# Interface mutations in a minibinder against a LysM domain-containing protein

A histidine on a loop just beyond an arginine-bearing helix is the only aromatic residue at the site examined here. The target was a LysM peptidoglycan-binding domain-containing protein from Actinomycetota, and the binder was a three-helix design of 64 residues. Every structure and binding outcome was computed, and none was measured.

Target sequence: MSLLRKPLATLVVAGALVFSGPAPAGAKAATGCAKTYTAVPNDSWNRIATKVKVKMSLLLQVNKATASTLLLIGDVICLPKSAVTKAPATSGLKLKAPAKRYSVKQSTAIIREIWPDKLENRAIALATRESHMNAAAWNSCCVGLFQINWQSHKSWLVGIGITSAQQLLDARVNAKAGYAIYKRSNGWGAWN

Starting binder sequence: QSNRMQQAQRQLPNISKEEVKEFIELSKELIKNLEKEERKDKETIELIEYLKDYLIFLKQKEAQ

This is the structural model for those sequences.
Amino acid sequence: MSLLRKPLATLVVAGALVFSGPAPAGAKAATGCAKTYTAVPNDSWNRIATKVKVKMSLLLQVNKATASTLLLIGDVICLPKSAVTKAPATSGLKLKAPAKRYSVKQSTAIIREIWPDKLENRAIALATRESHMNAAAWNSCCVGLFQINWQSHKSWLVGIGITSAQQLLDARVNAKAGYAIYKRSNGWGAWN
Amino acid sequence: QSNRMQQAQRQLPNISKEEVKEFIELSKELIKNLEKEERKDKETIELIEYLKDYLIFLKQKEAQ
């Protein structure tokens, strides 16, 4: 029953919330970080750095990471002591969670359906790198499976019926838009 | 047009631990199929190398 021992009871159980004093479990970062951050959906190194008002290079440095280092939801990263831990989101896209969600298998099948057979493996590999097959992923610029840059493409996407960034959180809409970008760019250049 | 900031923004997966096994199998399939291509441009080679690194990371997460 180690699962039932899940609370940090030793650190918090000392009744910190009952006392007028500070909570004993104020720092999850007992592993040596001054401050910590737990990755949530739509985070990236750059988005986290913007959110907490530090340079991305410093954030990467304190985590011994590079721009290529993967972040998964639930990963705990260190913040520099200069980080502002309650900073609001400051700019870029502001989207709502989509009503329709897609599994990895569903999103993969949608790409195979929409993209030509000879391109599908590379398209799926690209979407894996861009969003890790998460159709609901978005950040300040970029939306969905293929991380489509809304500002760069909105002027012509409206002509094919895609009139908001929110629509690009639908896996089928995103895969269609991704293929349209591929055709419009004569290749993969939009993702290089 | 890729750059380091765009790469950093792309790297946060929204996968659950339950999906890690699915991603391992998908990544193996993609590597196999992409390596069979007769002509691989630089970007395809980079995708294959990304998937190999990703597969290593996923296997570490699965073992946790």
């Amino acid at each position: 029953m180690s699962l039932l021992r899940k609370p940090l009871a030793t650190l918090v159980v000392a009744g910190a919330l009952v006392f007028s004093g500070p909570a004993p479990a104020g720092a999850k970062a007992a592993t040596g970080c001054a401050k910590t951050y737990t990755a949530v959906p739509n985070d990236s190194w750059n988005r986290i750095a913007t959110k907490v008002k530090v340079k991305m290079s410093l954030l990467l440095q304190v985590n011994k990471a590079t721009a290529s280092t993967l972040l998964l939801i639930g990963d705990v990263i260190c913040l520099p002591k200069s980080a502002v831990t309650k900073a609001p989101a400051t700019s870029g896209l502001k989207l709502k969670a989509p009503a329709k969600r897609y599994s990895v298998k569903q999103s993969t099948a949608i790409i195979r359906e929409i993209w030509p057979d000879k391109l599908e493996n590379r398209a799926i590999a690209l979407a894996t790198r861009e969003s890790h097959m998460n159709a609901a992923a978005w950040n300040s610029c970029c939306v969905g499976l293929f991380q489509i840059n809304w500002q760069s493409h909105k002027s012509w996407l409206v002509g094919i019926g895609i009139t908001s960034a929110q629509q690009l959180l639908d896996a089928r809409v995103n895969a269609k838009a991704g293929y349209a970008i591929y055709k419009r760019s004569n290749g993969w250049g939009a993702w290089n | 047009q890729s750059n380091r900031m765009q790469q950093a923004q792309r790297q946060l997966p929204n996968i659950s631990k339950e999906e890690v096994k699915e991603f391992i199998e998908l990544s193996k399939e993609l590597i196999k199929n992409l390596e069979k291509e007769e002509r691989k441009d630089k970007e395809t080679i980079e995708l294959i190398e990304y998937l190999k690194d990703y597969l290593i990371f996923l296997k570490q997460k699965e073992a946790q």

In the starting model, binder helices 2 and 3 lay against the target from Asn121 to His132, with helix 2 also reaching target Val104, Lys105 and Arg112. All mutations were made in the binder. Each mutant was built on the running best, initially the starting design, and compared with it.

## The first loop, helix 3 tyrosines and N-terminus

The binder bearing Asn14Ile/Tyr50Phe/Tyr54Leu was predicted to perform like the running best. In a shifted pose, loop residue 14 added target Ala39, Leu71 and Leu72 to its contact with Ile73. On helix 3, Phe50 kept target Arg129 and gained Thr128, whereas Leu54 lost Leu70 and only grazed Thr128 and His132. Gains and losses in packing may have cancelled.

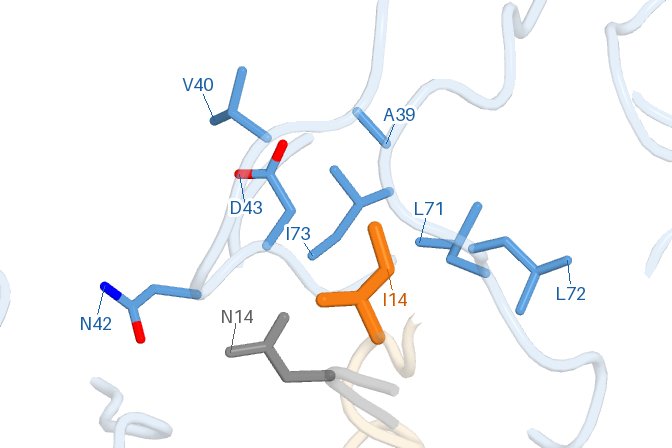
Asn14Ile near target Ala39, Leu71, Leu72 and Ile73, with the old binder overlaid on the new pose, the old side chain gray, the new one orange and target residues blue. Dashes in these pictures mark polar contacts in a single prediction; the discussion ignores those that don't recur across predictions.

Ser2Ala left the modelled interaction with the target essentially unchanged. Ser2 had made a backbone-to-backbone hydrogen bond with target Asn192, whereas Ala2 had no lasting partner in the shifted pose. That bond apparently contributed little.

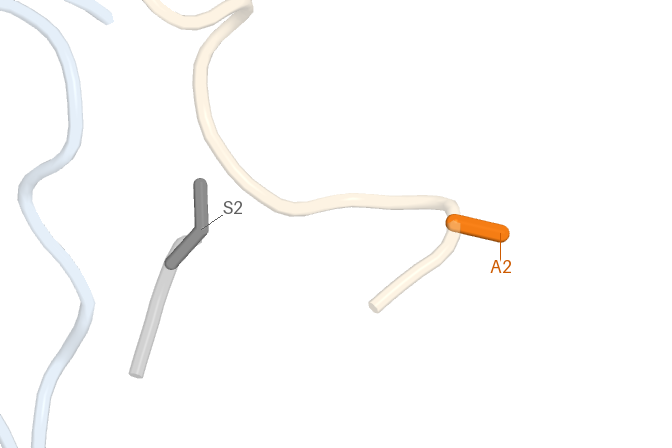
Ser2Ala, with the old binder overlaid on the new pose and no target residue near enough to draw.

In silico, Ser2Asn did not appreciably alter affinity. The binder adopted another pose, in which residue 2 left target Asn192 to rest against Leu4 and hydrogen-bond to its backbone. Neither substitution at this position was retained.

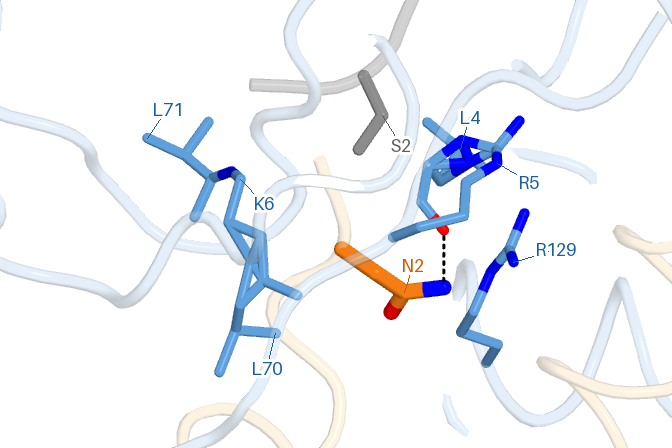
Overlay of Ser2Asn in the new pose, with target Leu4, Arg5, Lys6, Leu70, Leu71 and Arg129.

## The polar rim of helices 2 and 3

The Glu29Asp mutant was no different from the running best in predicted binding. Glu29, on helix 2, had formed a salt bridge with target Arg112. Aspartate keeps the charge but is one methylene shorter, and it made no persistent contact in the new pose, suggesting that the bridge was dispensable.

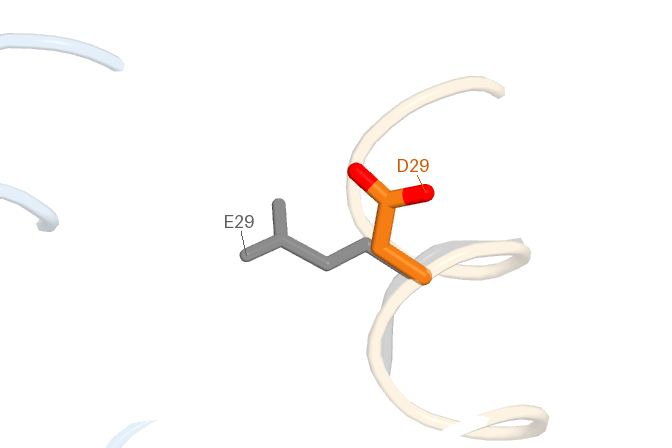
Overlay of Glu29Asp in the new pose, with no target residue near enough to draw.

Glu43Gly was predicted to make the design a tighter binder than the running best. Near the start of helix 3, Glu43 had packed against and hydrogen-bonded to target Asn192, whereas Gly43 merely brushed Arg122. As the pose shifted, binder Arg10 lost both a close approach to the like-charged target Arg129 and a salt bridge with Glu130, and binder Glu22 eased away from target Lys105. Removing the side chain may have allowed a better seating with less repulsion, although the contacts did not establish this. The mutant became the running best.

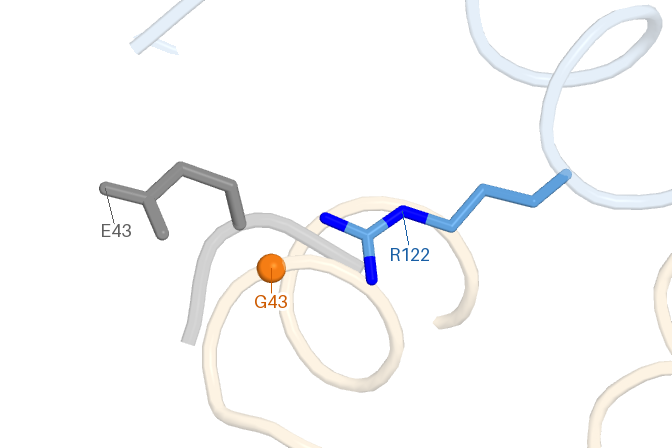
Overlay of Glu43Gly in the new pose, with target Arg122.

With Asn33Leu in place, the target was engaged worse in the model than by the running best. Asn33, on helix 2, had both touched target Asn121 and hydrogen-bonded to it. Leucine kept only the packing, in a different pose. A hydrocarbon side chain probably made a poor partner for the target's amide, and Asn33 was kept.

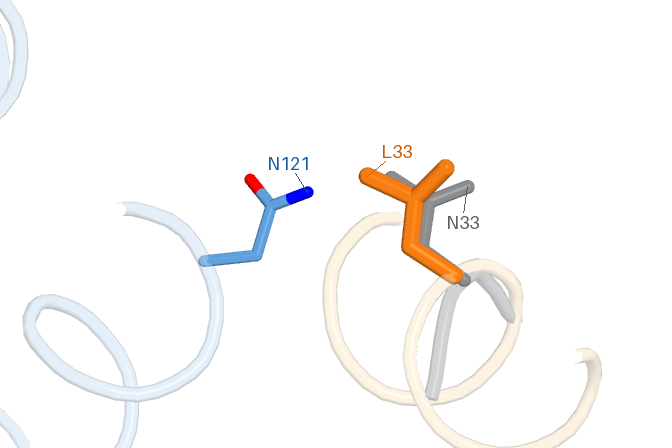
Overlay of Asn33Leu in the new pose, with target Asn121.

## The hydrophobic face of helix 2

The binder bearing Leu26Trp was predicted to underperform the running best by a wide margin. Leu26 had rested on target Ile124. Tryptophan also reached Val104, Thr108 and Met133 and formed a hydrogen bond with Thr108, but the binder took up a different pose. The bulky indole may have been incompatible with the previous seating of helix 2, so that its extra contacts came at the expense of the overall fit.

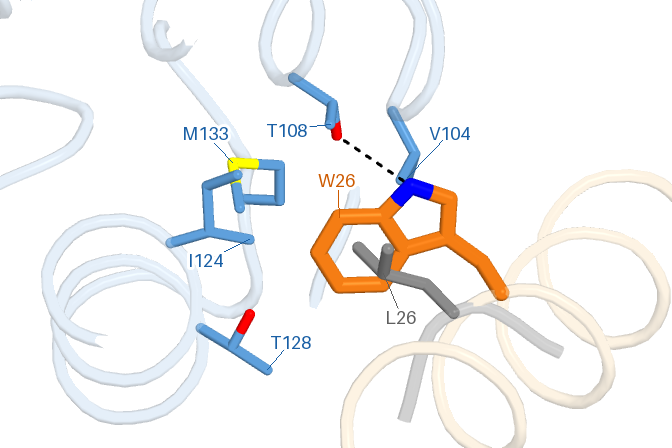
Overlay of Leu26Trp in the new pose, with target Val104, Thr108, Ile124, Thr128 and Met133.

## Helix 1 and the adjoining loop

Asn14Ser left the computed strength of the interaction about where it was. Asn14 had no stable partner in the running best. After a shift in pose, Ser14 hydrogen-bonded to the backbone of target Val40, Asn42 and Asp43 and lay against Asp43 and Leu71. Binder residues 11 to 13 also gained contacts, but Leu47 lost target Leu126, and Tyr50 lost a hydrogen bond to target His132. The loop's gains may have been offset on helix 3, or by the cost of stripping water from polar groups.

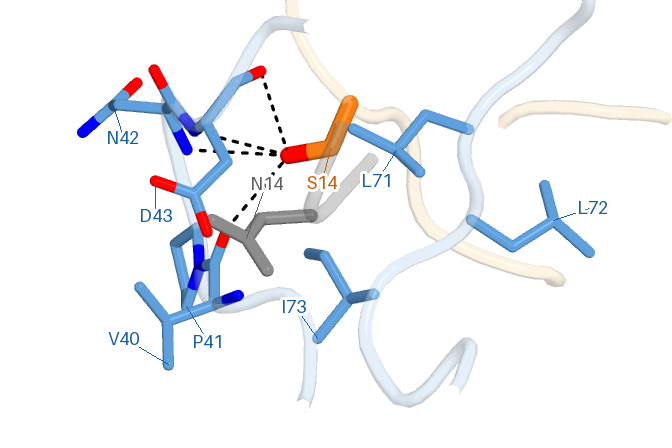
Overlay of Asn14Ser in the new pose, with target Val40 to Asp43 and Leu71 to Ile73.

In silico, Gln7Lys had no clear effect on affinity. Gln7, on helix 1, had only skimmed target Asn42, and lysine found no consistent partner in the shifted pose. There was probably little interaction to lose.

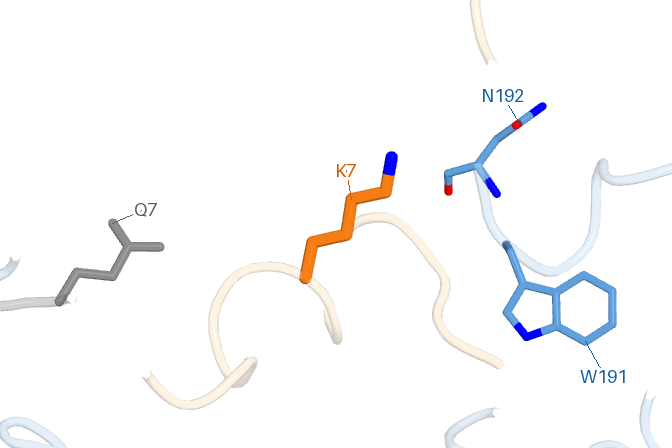
Overlay of Gln7Lys in the new pose, with target Trp191 and Asn192.

## Around the target's central helix

The Pro13Phe/Leu30Ala/Thr44Trp mutant was a weaker binder than the running best by prediction. The pose changed, and Phe13 met target Leu72 where the loop proline had been unengaged. On helix 2, Leu30 had covered target Asn121, Ile124 and Ala125, of which alanine reached only the last. On helix 3, Trp44 lost the hydrogen bond that threonine had made to target Arg122. Either loss could have mattered, but none of the three mutations was tested alone.

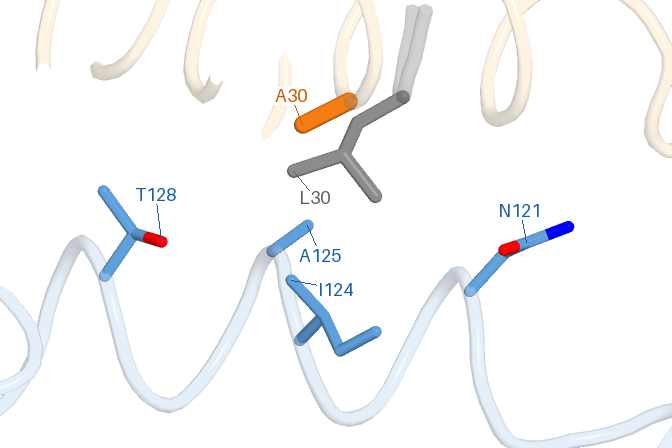
Leu30Ala with target Asn121, Ile124, Ala125 and Thr128.

Leu26Ser was expected to make binding neither tighter nor looser. The small polar serine gave up leucine's contact with target Ile124, and the binder settled in another pose. Taken with the tryptophan mutant, this suggested that position 26 was more sensitive to excess bulk than to lost hydrophobic contact.

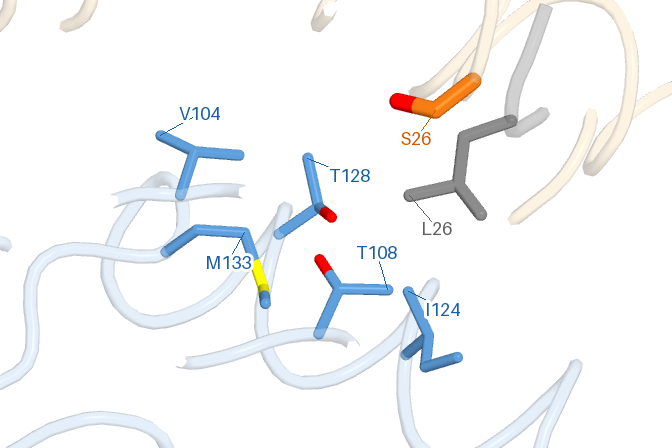
Leu26Ser with target Val104, Thr108, Ile124, Thr128 and Met133.

With Thr44Gln in place, modelled engagement of the target was as good as in the running best. Despite a different pose, glutamine preserved the hydrogen bond to target Arg122 and also packed against it. Both side chains offer an oxygen to a guanidinium group, which may explain why they were interchangeable.

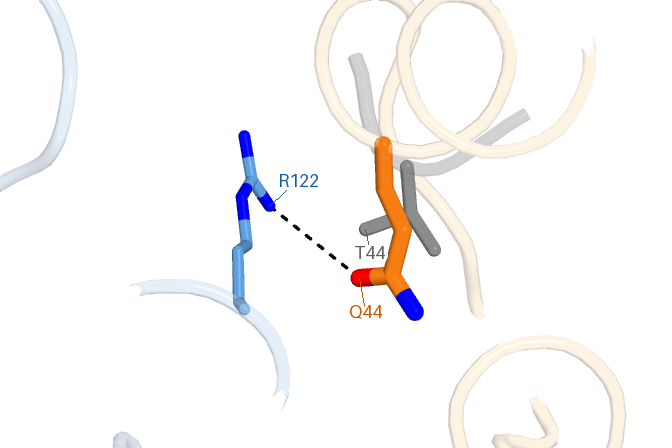
Overlay of Thr44Gln in the new pose, with target Arg122.

The binder bearing Gly43Ala underperformed the running best in the prediction. Like glycine, alanine lightly touched target Arg122, and it also grazed Asn192. The pose shifted, however, and two other interactions disappeared: the hydrogen bond from binder Asn33 to target Asn121 and the salt bridge from binder Asp41 to target Arg122. Glycine had now ranked above both glutamate and alanine, suggesting that even a methyl group disturbed the seating of this end of helix 3.

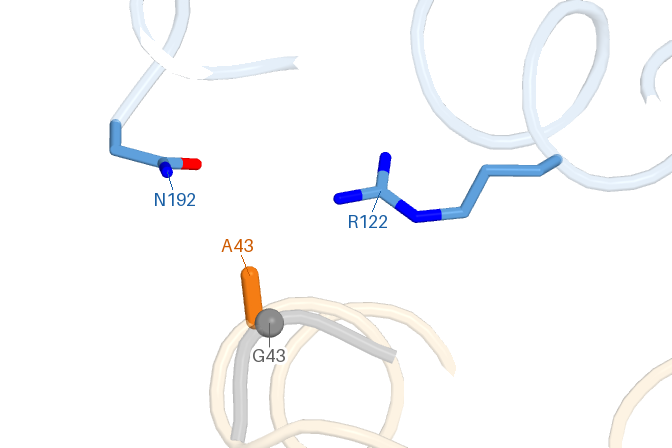
Overlay of Gly43Ala in the new pose, with target Arg122 and Asn192.

The Asn33Asp mutant was computed to be a weaker binder than the running best. Aspartate retained both the packing and a hydrogen bond with target Asn121, in a different pose, so these contacts did not explain the decline. Because leucine had also fared worse, the position appeared to prefer a side chain that was polar yet uncharged.

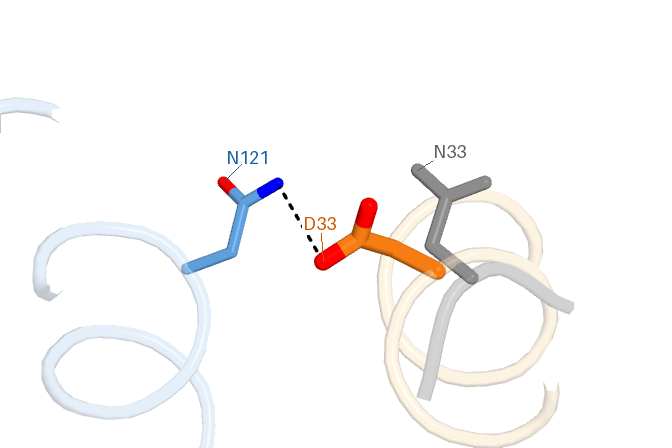
Overlay of Asn33Asp in the new pose, with target Asn121.

## The histidine loop and the periphery

Gln7Lys/Glu22Asp/Tyr54Thr made the binder neither tighter nor looser in the calculation. In a shifted pose, Lys7 exchanged a glancing contact with target Asn42 for packing against Asn192 and a hydrogen bond to its backbone. On helix 2, Asp22 formed a salt bridge with target Lys105, which glutamate had scarcely reached. Thr54 lost the tyrosine's contacts with target Thr128 and His132. The new polar interactions, along with contacts gained by binder Asn14 and Ile15, may have compensated for the missing ring.

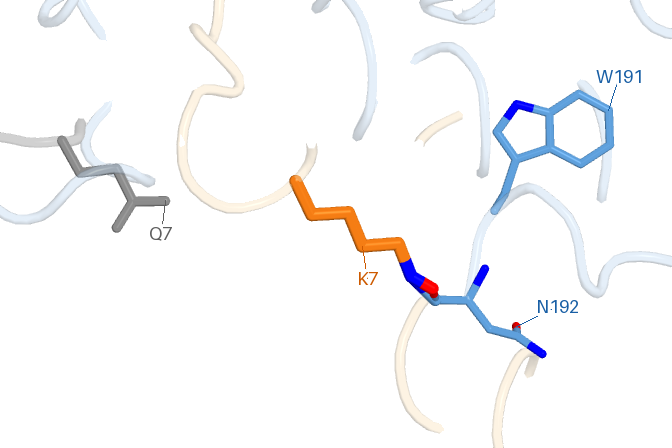
Overlay of Gln7Lys in the triple mutant's pose, with target Trp191 and Asn192.

With Gln11Leu in place, the target was predicted to be engaged as well as before. At the end of helix 1, glutamine had made marginal contact with target Leu11 and His132, and its replacement held no steady contact in a different pose. Those light touches seemed to count for little in this background.

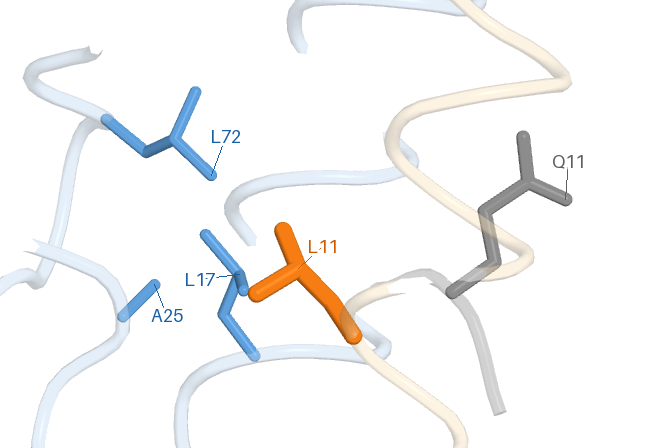
Overlay of Gln11Leu in the new pose, with target Leu17, Ala25 and Leu72.

The binder bearing Ala8Phe/Arg10Lys/Glu49Asp was predicted to outperform the running best. Ala8, on helix 1, had lacked a stable partner, whereas Phe8 lay against target His132 in a new pose. Lys10 gave up arginine's contact with target Leu71, and Asp49, on helix 3, lost a faint contact with target Lys6. Packing between the phenyl and imidazole rings was a plausible source of the gain, but no mutant separated the three changes. All three were carried forward in the new running best.

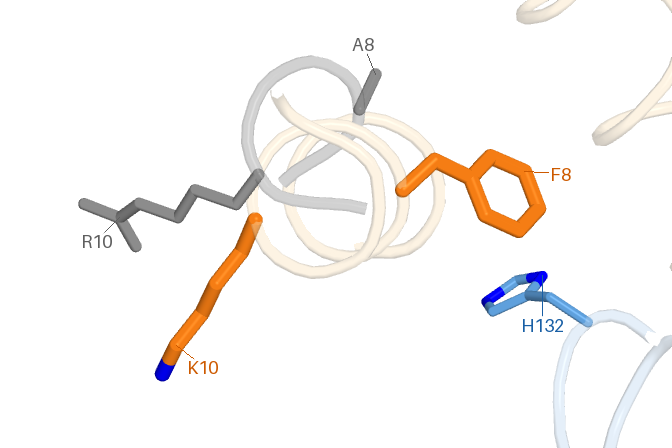
Overlay of Arg10Lys and Ala8Phe in the new pose, with target His132.

Lys42Glu neither strengthened nor weakened the predicted interaction. Neither side chain held a contact with the target from this position at the start of helix 3. With a shift in pose, binder Glu46 gained a salt bridge to target Arg129 while binder Glu22 lost its contact with target Lys105, possibly an even exchange. Lys42 was kept.

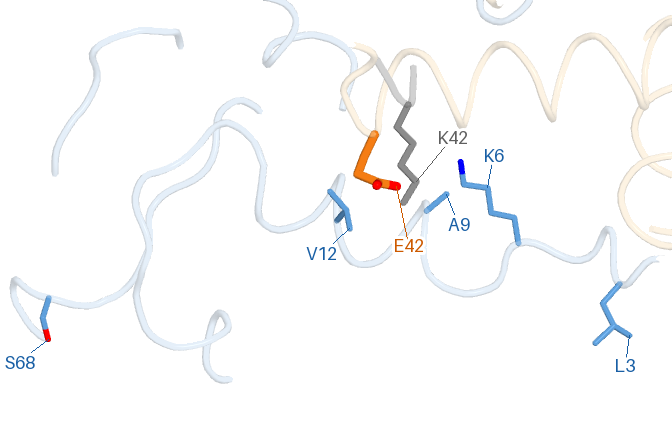
Lys42Glu with target Leu3, Lys6, Ala9, Val12 and Ser68.

## The interface as a whole

The best design overall carried Ala8Phe/Arg10Lys/Glu43Gly/Glu49Asp. It ranked far above the starting design in predicted binding, and its interface was modelled with confidence.

Final binder sequence: QSNRMQQFQKQLPNISKEEVKEFIELSKELIKNLEKEERKDKGTIELIDYLKDYLIFLKQKEAQ

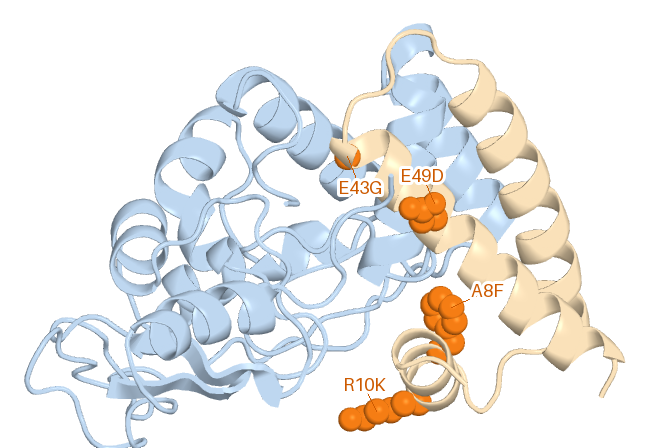
The final complex, with the target pale blue, the binder pale orange and side chains that differ from the start as orange spheres.

The predictions favored a binder that surrounded target His132 with aromatic and aliphatic side chains (Phe8, Leu12, Phe23 and Tyr54) and hydrogen-bonded to it through Gln11 and Tyr54. Binder leucines 26, 30, 34 and 47, with Tyr50, covered the target helix from Asn121 to Arg129. Most of these roles were read from the model rather than isolated by mutation, and Tyr54 was replaced without net cost in two combinations.

At the polar end of the site, the predictions favored a neutral amide at binder position 33 opposite target Asn121, and glycine at 43. Target Arg122 was met by a carboxylate at 41 and a hydrogen-bond acceptor, threonine or glutamine, at 44. They argued against tryptophan-sized bulk at 26 above all, and also against leucine or aspartate at 33, alanine or glutamate at 43, and the Pro13Phe/Leu30Ala/Thr44Trp combination. New peripheral contacts from binder positions 2, 7 and 14 brought no net predicted gain.